# Substitutions in a nanobody against a Psychrobacter adhesin

The starting design was a 120-residue nanobody, modelled with all three of its binding loops (CDRs) against a surface-adhesin E family protein from Psychrobacter.

Target sequence, possibly a single domain: MKKLAILAVAGLMSVTASAKNWALISQTSKADFYIDLDSIDFSGRYPQAFIKYAYNQVRMPAADGIKFNEAVVLHQFDCKSRPMRLKSLSVLYKLNGVVAYHVSSPDDWIIYYLGTASEDITKFICSY

Starting nanobody: QVQLQESGGGLVQAGGSLRLSCAASGSTSRIINIDWDRQAPGKQRELVATILKNGITNYADSVKGRFTISRDNAKNTVYLQMNSLKPEDTAVYYCNAYSISSSGRVVRYWGQGTQVTVSS

This is the structural model for those sequences.
Amino acid sequence: MKKLAILAVAGLMSVTASAKNWALISQTSKADFYIDLDSIDFSGRYPQAFIKYAYNQVRMPAADGIKFNEAVVLHQFDCKSRPMRLKSLSVLYKLNGVVAYHVSSPDDWIIYYLGTASEDITKFICSY
Amino acid sequence: QVQLQESGGGLVQAGGSLRLSCAASGSTSRIINIDWDRQAPGKQRELVATILKNGITNYADSVKGRFTISRDNAKNTVYLQMNSLKPEDTAVYYCNAYSISSSGRVVRYWGQGTQVTVSS
């Protein structure tokens, strides 16, 4: 279960306001996925970028009942591992553009599944 | 570190077609995407089309179905095929690219622009 976190809205809104160059990078039957081109950063050990998950339906996390149709995720990518993998450092959930809640606890590294948006995104970042 | 040169603009009658080219040179292997933007006099610059390195394309609603962005990787050139042109497509068209600098930060490069004029 993801923890409900109280987040400073001004800081997150500043990040999302500066991230005006969302480019579509993958699509599924359930969601469009955008990358914030201005957020891409290869200066650290793991490249990172903001990815926006735009769901075509309102969704709810199972335990807390908070509705959302958008998630802005700060991902890190491990381009050197084989297979390549990614993790989320934080997730900002939104409903119709309004912040619903924020998860600031990093997940573990995951290996993407073939034919998924995570594959498209990871291969895109790791092609550099 | 990246240079972009547009070409192919000109005067065309409404309903006509033009193909714009954006030739990229310099450190092209680190280009993330190439966009076409346009700016009409007195108006804000607007995104027209984008092509990512992985080939995914995006279009403004105003040009969907009429414009096609494509890339020839061997020539480091991106094209904008513009069909069914309307007077409201009149603008300076700019090629621009995001590229990863040597520091790992993303930097944006712009071409000089090419004029497209659509007469009624």
């Amino acid at each position: 279960m993801k923890k409900l976190a109280i987040l400073a809205v001004a800081g997150l809104m500043s990040v999302t306001a500066s991230a005006k160059n969302w480019a579509l990078i993958s699509q599924t039957s359930k969601a469009d996925f955008y990358i914030d081109l201005d957020s891409i950063d290869f200066s650290g050990r793991y490249p990172q970028a903001f990815i926006k998950y735009a769901y075509n339906q309102v969704r709810m996390p199972a335990a807390d009942g908070i509705k959302f149709n958008e998630a802005v995720v700060l991902h890190q990518f491990d381009c050197k591992s084989r297979p390549m993998r990614l993790k989320s450092l934080s997730v900002l959930y939104k409903l119709n553009g309004v912040v619903a809640y924020h998860v600031s606890s990093p997940d573990d590294w995951i290996i993407y599944y073939l034919g998924t948006a995570s594959e498209d995104i990871t291969k895109f970042i790791c092609s550099y | 570190q990246v240079q972009l040169q547009e070409s192919g603009g000109g005067l065309v009658q409404a309903g006509g077609s033009l193909r714009l080219s954006c030739a990229a040179s310099g450190s092209t292997s680190r280009i993330i995407n190439i966009d076409w933007d346009r700016q009409a006099p007195g108006k804000q610059r607007e995104l027209v089309a984008t092509i990512l390195k992985n080939g995914i394309t995006n279009y403004a609603d105003s040009v969907k179905g009429r414009f096609t962005i494509s890339r020839d990787n061997a020539k480091n050139t991106v094209y904008l095929q513009m069909n069914s042109l309307k007077p409201e497509d009149t603008a300076v068209y700019y090629c621009n690219a995001y590229s990863i600098s040597s520091s790992g930060r993303v930097v944006r490069y712009w071409g000089q622009g090419t004029q497209v004029t659509v007469s009624s």

Numbering runs sequentially along each chain, without an antibody scheme. CDR2 lay against the target's strand at Leu24 and Ile25 and its helical Phe124. CDR3 reached the target's helical Leu37 and Asp38 and the loop bearing Ile40 and Phe42. All three CDRs met the target's terminal Tyr128.

All structures and outcomes here are computed predictions, untested by experiment. Each candidate carried nanobody substitutions and was compared with the baseline, the best design up to that point.

## Glycine 104 to methionine, valine 106 to tyrosine

In CDR3, Gly104 made a backbone-to-backbone hydrogen bond with the target's Phe42, and Val106 packed against its Ile40. The candidate ranked far lower and could not be placed reliably. The added bulk may have crowded the target's loop, though neither substitution could be blamed individually.

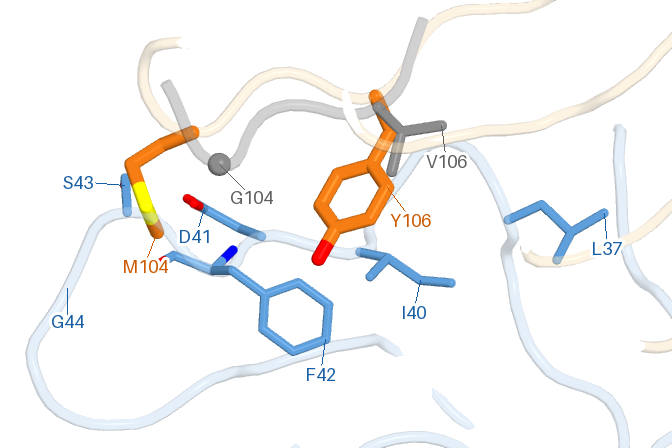
Glycine 104 to methionine and valine 106 to tyrosine, overlaid on the earlier pose near target Ile40 and Phe42, with old side chains gray, new ones orange and target residues blue. Only one of the repeated predictions is pictured each time, with dashes for its possible hydrogen bonds; only those that persist from model to model count as bonds in the text.

## Leucine 52 to serine, lysine 53 to isoleucine

In CDR2, Leu52 rested against the target's Ile25 and Phe124, and Lys53 against its Tyr128. Predicted binding was greatly reduced, and no dependable pose emerged. Small, polar serine probably covered the hydrophobic patch poorly, although losing the flexible lysine may also have mattered.

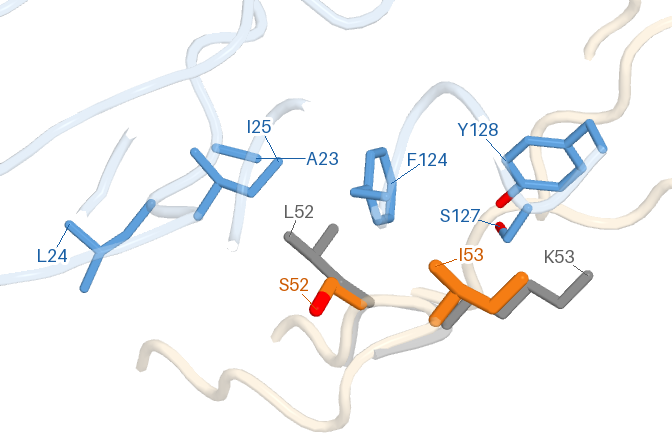
Leucine 52 to serine and lysine 53 to isoleucine, overlaid on the earlier pose near target Ile25, Phe124 and Tyr128.

## Asparagine 54 to isoleucine, tyrosine 98 to phenylalanine

Asn54 in CDR2 touched the target's Phe124. Tyr98 in CDR3 packed against the target's Leu37 and Asp38 and hydrogen-bonded to Asn21 and Asp38. This pair ranked lower, with an uncertain pose. Phenylalanine lacks tyrosine's hydroxyl, so Asp38 plausibly lost a polar partner.

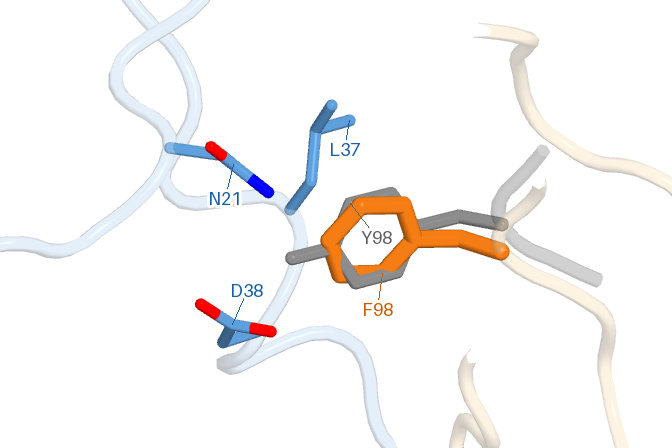
Tyrosine 98 to phenylalanine beside target Asn21, Leu37 and Asp38.

## Isoleucine 56 to asparagine, tyrosine 98 to histidine

Ile56 in CDR2 packed against the target's Ile25, while Tyr98 hydrogen-bonded to its Asn21 and Asp38. Predicted binding improved, and the candidate became the baseline.

Asn56 hydrogen-bonded to the Ile25 backbone. His98 lost the bond to Asn21 but kept its Leu37 and Asp38 contacts. The nanobody's Leu52 gained packing against the target's Ala23 and Leu37, and its Arg108 formed a salt bridge with Asp38. The smaller ring may have let these neighbours settle closer.

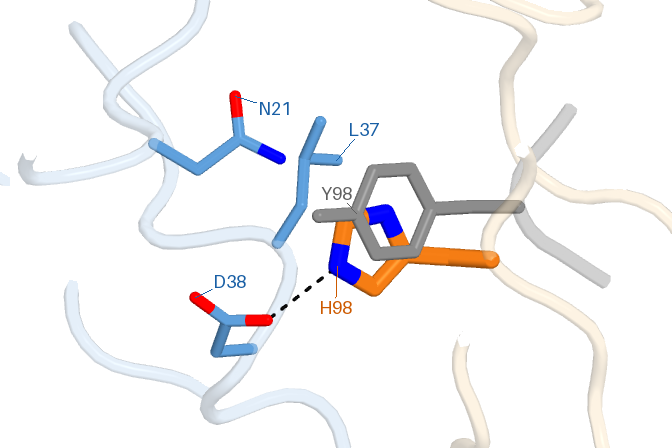
Tyrosine 98 to histidine beside target Asn21, Leu37 and Asp38.

## Asparagine 33 to phenylalanine, glycine 104 to alanine

Asn33 in CDR1 lay against the target's Leu37, and Gly104 held the backbone bond to its Phe42. The result ranked far below the baseline and lacked a credible pose. A phenyl ring may have been too large beside Leu37, but its effect was inseparable from alanine's.

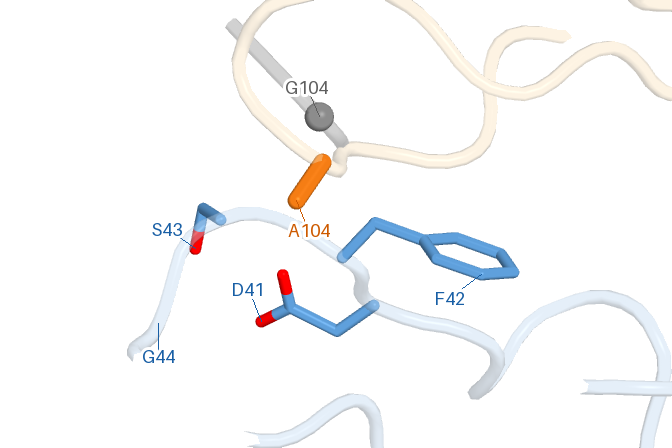
Glycine 104 to alanine, overlaid on the earlier pose near target Phe42 and Ser43.

## Isoleucine 100 to leucine, glycine 104 to aspartate

Ile100 in CDR3 packed against the target's Phe42 and Tyr128, and Gly104 bonded to the Phe42 backbone. Predicted binding fell sharply, leaving the placement unresolved. Aspartate may have been repelled by the target's Asp41, or leucine's different branching may have fitted poorly.

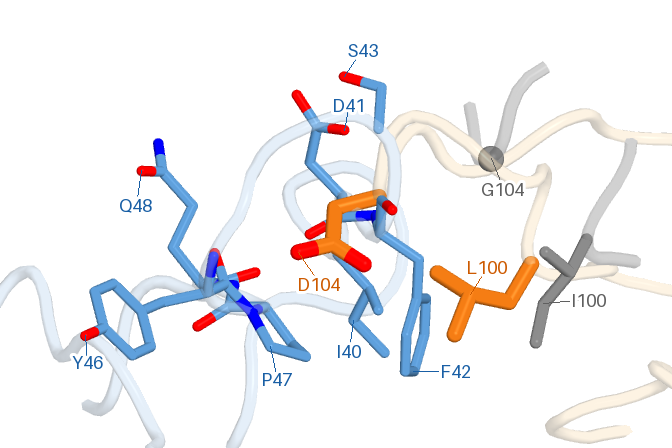
Isoleucine 100 to leucine and glycine 104 to aspartate, overlaid on the earlier pose near target Asp41 and Phe42.

## Asparagine 58 to glutamine

Asn58 in CDR2 packed against the target's Ala23 and Leu24 and hydrogen-bonded to the Leu24 backbone. Predicted binding was essentially unchanged, so asparagine stayed. Glutamine lost the packing but kept the bond, suggesting that the amide mattered more than its exact reach.

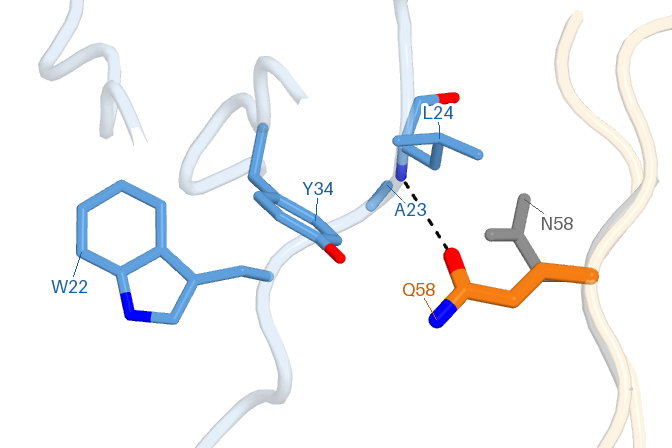
Asparagine 58 to glutamine near target Ala23 and Leu24, with the old nanobody overlaid on the new pose.

## Isoleucine 32 to aspartate, glycine 104 to proline

Ile32 in CDR1 contacted the target's Ile40, Phe124 and Tyr128, and Gly104 paired with its Phe42 backbone. The candidate ranked much lower, with no trustworthy pose. Either change could explain this: aspartate brought charge to a hydrophobic surface, while proline restricts the backbone and lacks an amide hydrogen to donate.

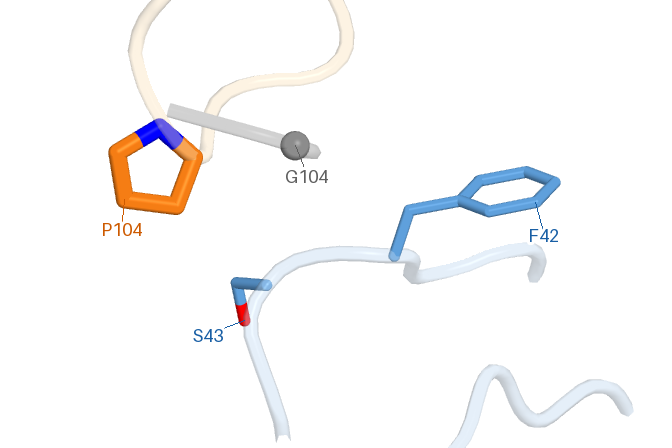
Glycine 104 to proline, overlaid on the earlier pose near target Phe42 and Ser43.

## Aspartate 35 to methionine, asparagine 54 to methionine, asparagine 58 to leucine

Asp35 in CDR1 hydrogen-bonded to the target's Asn21, Asn54 touched its Phe124, and Asn58 bonded to its Leu24 backbone. Together the substitutions reduced predicted binding.

The pose shifted. Met54 still met Phe124, but Met35 only grazed Asn21, Leu58 only grazed the target's Trp22, and Asn56 lost its bond to Ile25. Removing polar anchors probably let the nanobody slip.

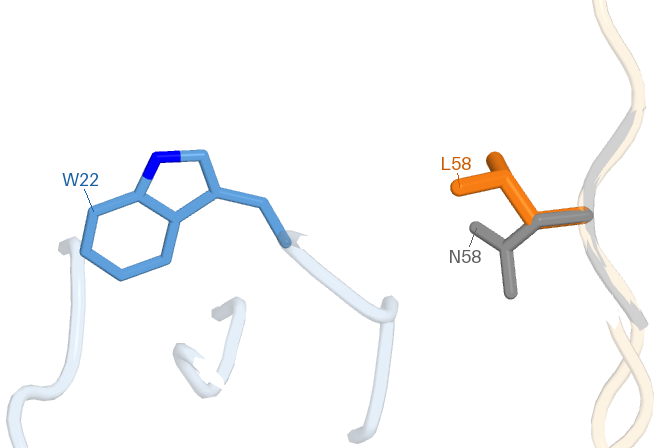
Asparagine 58 to leucine near target Trp22, with the old nanobody overlaid on the new pose.

## Asparagine 56 to isoleucine

Asn56 hydrogen-bonded to the backbone of the target's Ile25. Restoring isoleucine ranked higher and set a new baseline.

Ile56 again packed against Ile25, although Leu52 lost contact with the target's Ala23. Hydrophobic packing apparently served better here than the hydrogen bond. The baseline now differed from the start only by His98, which therefore accounted for the gain so far.

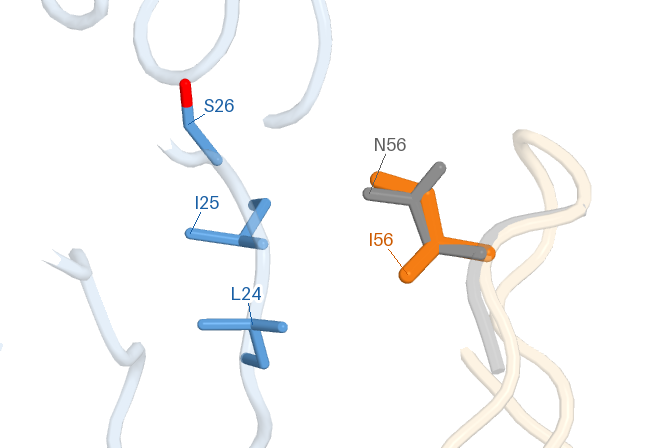
Asparagine 56 to isoleucine beside target Leu24, Ile25 and Ser26.

## Isoleucine 32 to threonine, glycine 104 to methionine

Ile32 touched the target's Ile40, Phe124 and Tyr128, while Gly104 bonded to its Phe42 backbone. The candidate ranked about level with the baseline and was not adopted.

Thr32 kept only the Tyr128 contact. Met104 packed against the target's Phe42 and Ser43 and made backbone bonds with both, perhaps offsetting that loss. Glycine was thus not indispensable. This cast suspicion on Tyr106 in the first candidate, although the baseline had since changed.

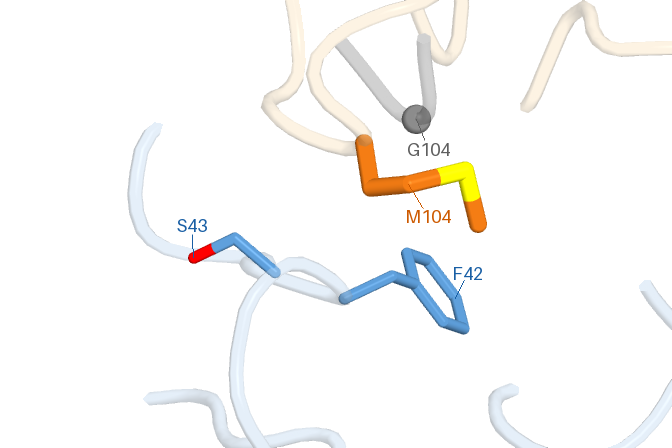
Glycine 104 to methionine beside target Phe42 and Ser43.

## Isoleucine 31 to phenylalanine, asparagine 33 to serine, histidine 98 to arginine

Ile31 in CDR1 brushed the target's Tyr128. Asn33 and His98 packed against its Leu37, and His98 hydrogen-bonded to Asp38. Predicted binding improved, and all three substitutions were carried forward.

Arg98 kept the Leu37 packing and formed a salt bridge with Asp38, which Val106 now touched too. Phe31 and Ser33 made only marginal contact. Arginine's charge pairing was the likeliest cause, though it was not isolated.

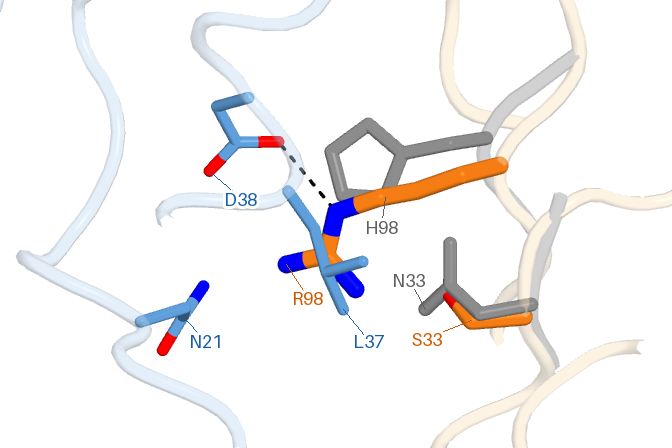
Histidine 98 to arginine and asparagine 33 to serine beside target Asn21, Leu37 and Asp38.

## Leucine 52 to tyrosine, isoleucine 56 to phenylalanine, glycine 104 to valine

Leu52 packed against the target's Leu37 and Phe124, Ile56 met its Ile25, and Gly104 bonded to its Phe42 backbone. The combination ranked far lower and could not be positioned with confidence. The aromatic rings may have overfilled the CDR2 contact, or branched valine may have strained CDR3.

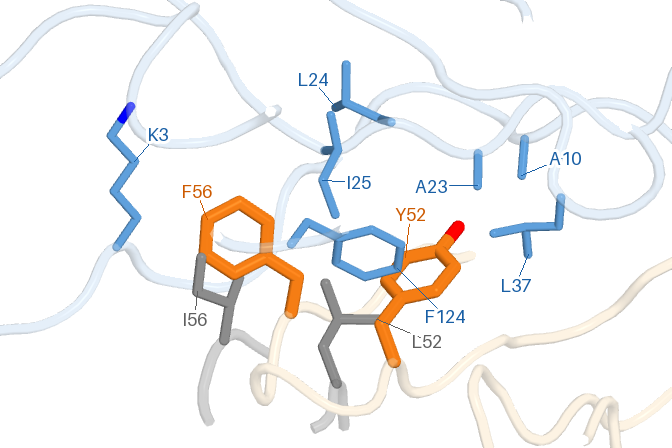
Leucine 52 to tyrosine and isoleucine 56 to phenylalanine near target Ile25, Leu37 and Phe124.

## Phenylalanine 31 to tyrosine, asparagine 58 to arginine, arginine 108 to methionine

Phe31 skimmed the target's Tyr128, Asn58 bonded to its Leu24 backbone, and Arg108 in CDR3 paired with its Asp38. Predicted binding dropped steeply.

Tyr31 remained peripheral, and Leu52 regained the target's Ala23. Arg58 traded the Leu24 bond for bonds to the target's Asn21 and Trp22 backbone, while Met108 made no lasting contact. The new interactions apparently could not replace the lost salt bridge and strand anchor.

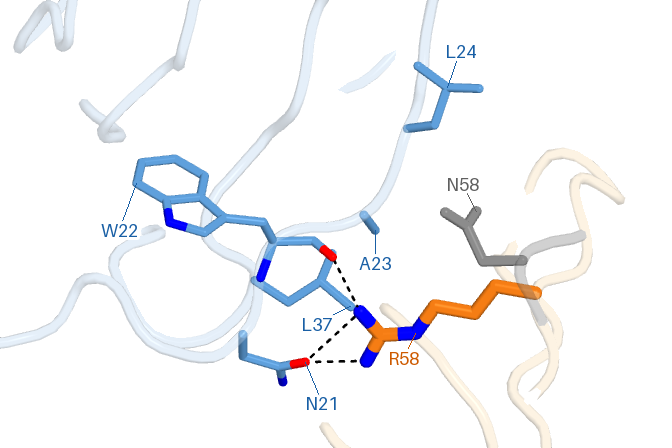
Asparagine 58 to arginine beside target Asn21, Trp22, Ala23 and Leu24.

## Arginine 105 to histidine

Arg105 in CDR3 made only slight contact with the target's Asp41. The ranking scarcely moved, and arginine was retained. Histidine lightly touched the target's Asp41 and Ser43, suggesting that this position contributed little.

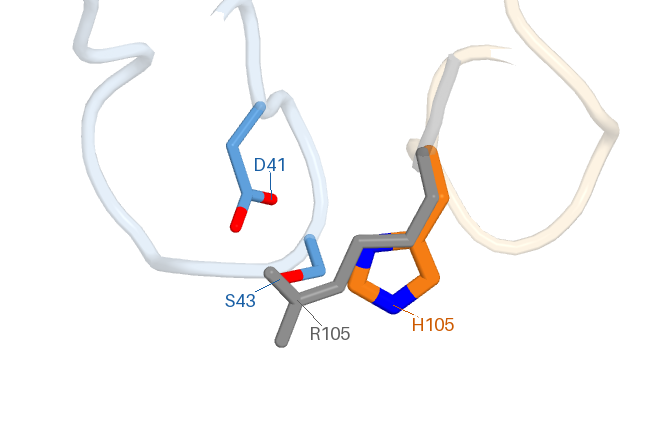
Arginine 105 to histidine beside target Asp41 and Ser43.

## The final design and what the predictions favor

The best design carried isoleucine 31 to phenylalanine, asparagine 33 to serine and tyrosine 98 to arginine. It ranked far higher than the start, with a confidently predicted interface.

Final nanobody: QVQLQESGGGLVQAGGSLRLSCAASGSTSRFISIDWDRQAPGKQRELVATILKNGITNYADSVKGRFTISRDNAKNTVYLQMNSLKPEDTAVYYCNARSISSSGRVVRYWGQGTQVTVSS

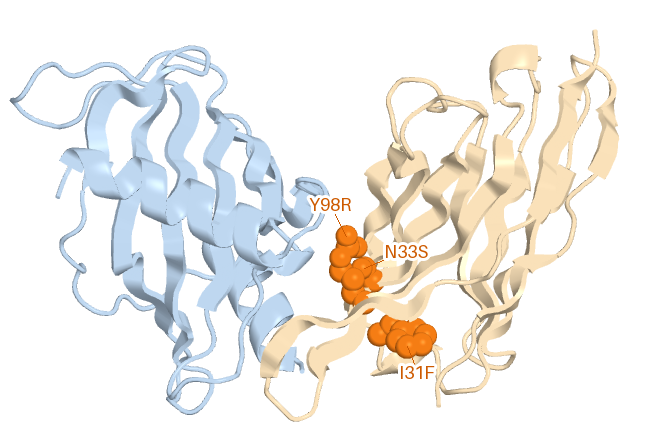
The final complex, with the target pale blue, the nanobody pale orange and side chains differing from the start as orange spheres.

The predictions favored a hydrogen-bond donor at nanobody position 98, with the best design presenting both Arg98 and Arg108 to the target's Asp38. They favored medium-sized aliphatic residues at 32, 52, 56, 100 and 106 over the hydrophobic surface formed by the target's Ile25, Leu37, Ile40, Phe42, Phe124 and Tyr128, though only position 56 was tested alone. Position 58 suited an amide bonded to the target's Leu24 backbone. Position 104 paired with the Phe42 backbone as either glycine or methionine, while 31 and 105 remained peripheral.

The changes to avoid, inferred from combined substitutions, were new aromatic bulk at 33, 52, 56 or 106, negative charge at 32 or 104, proline at 104, serine at 52, and removal of the polar anchors at 35, 58, 98 and 108.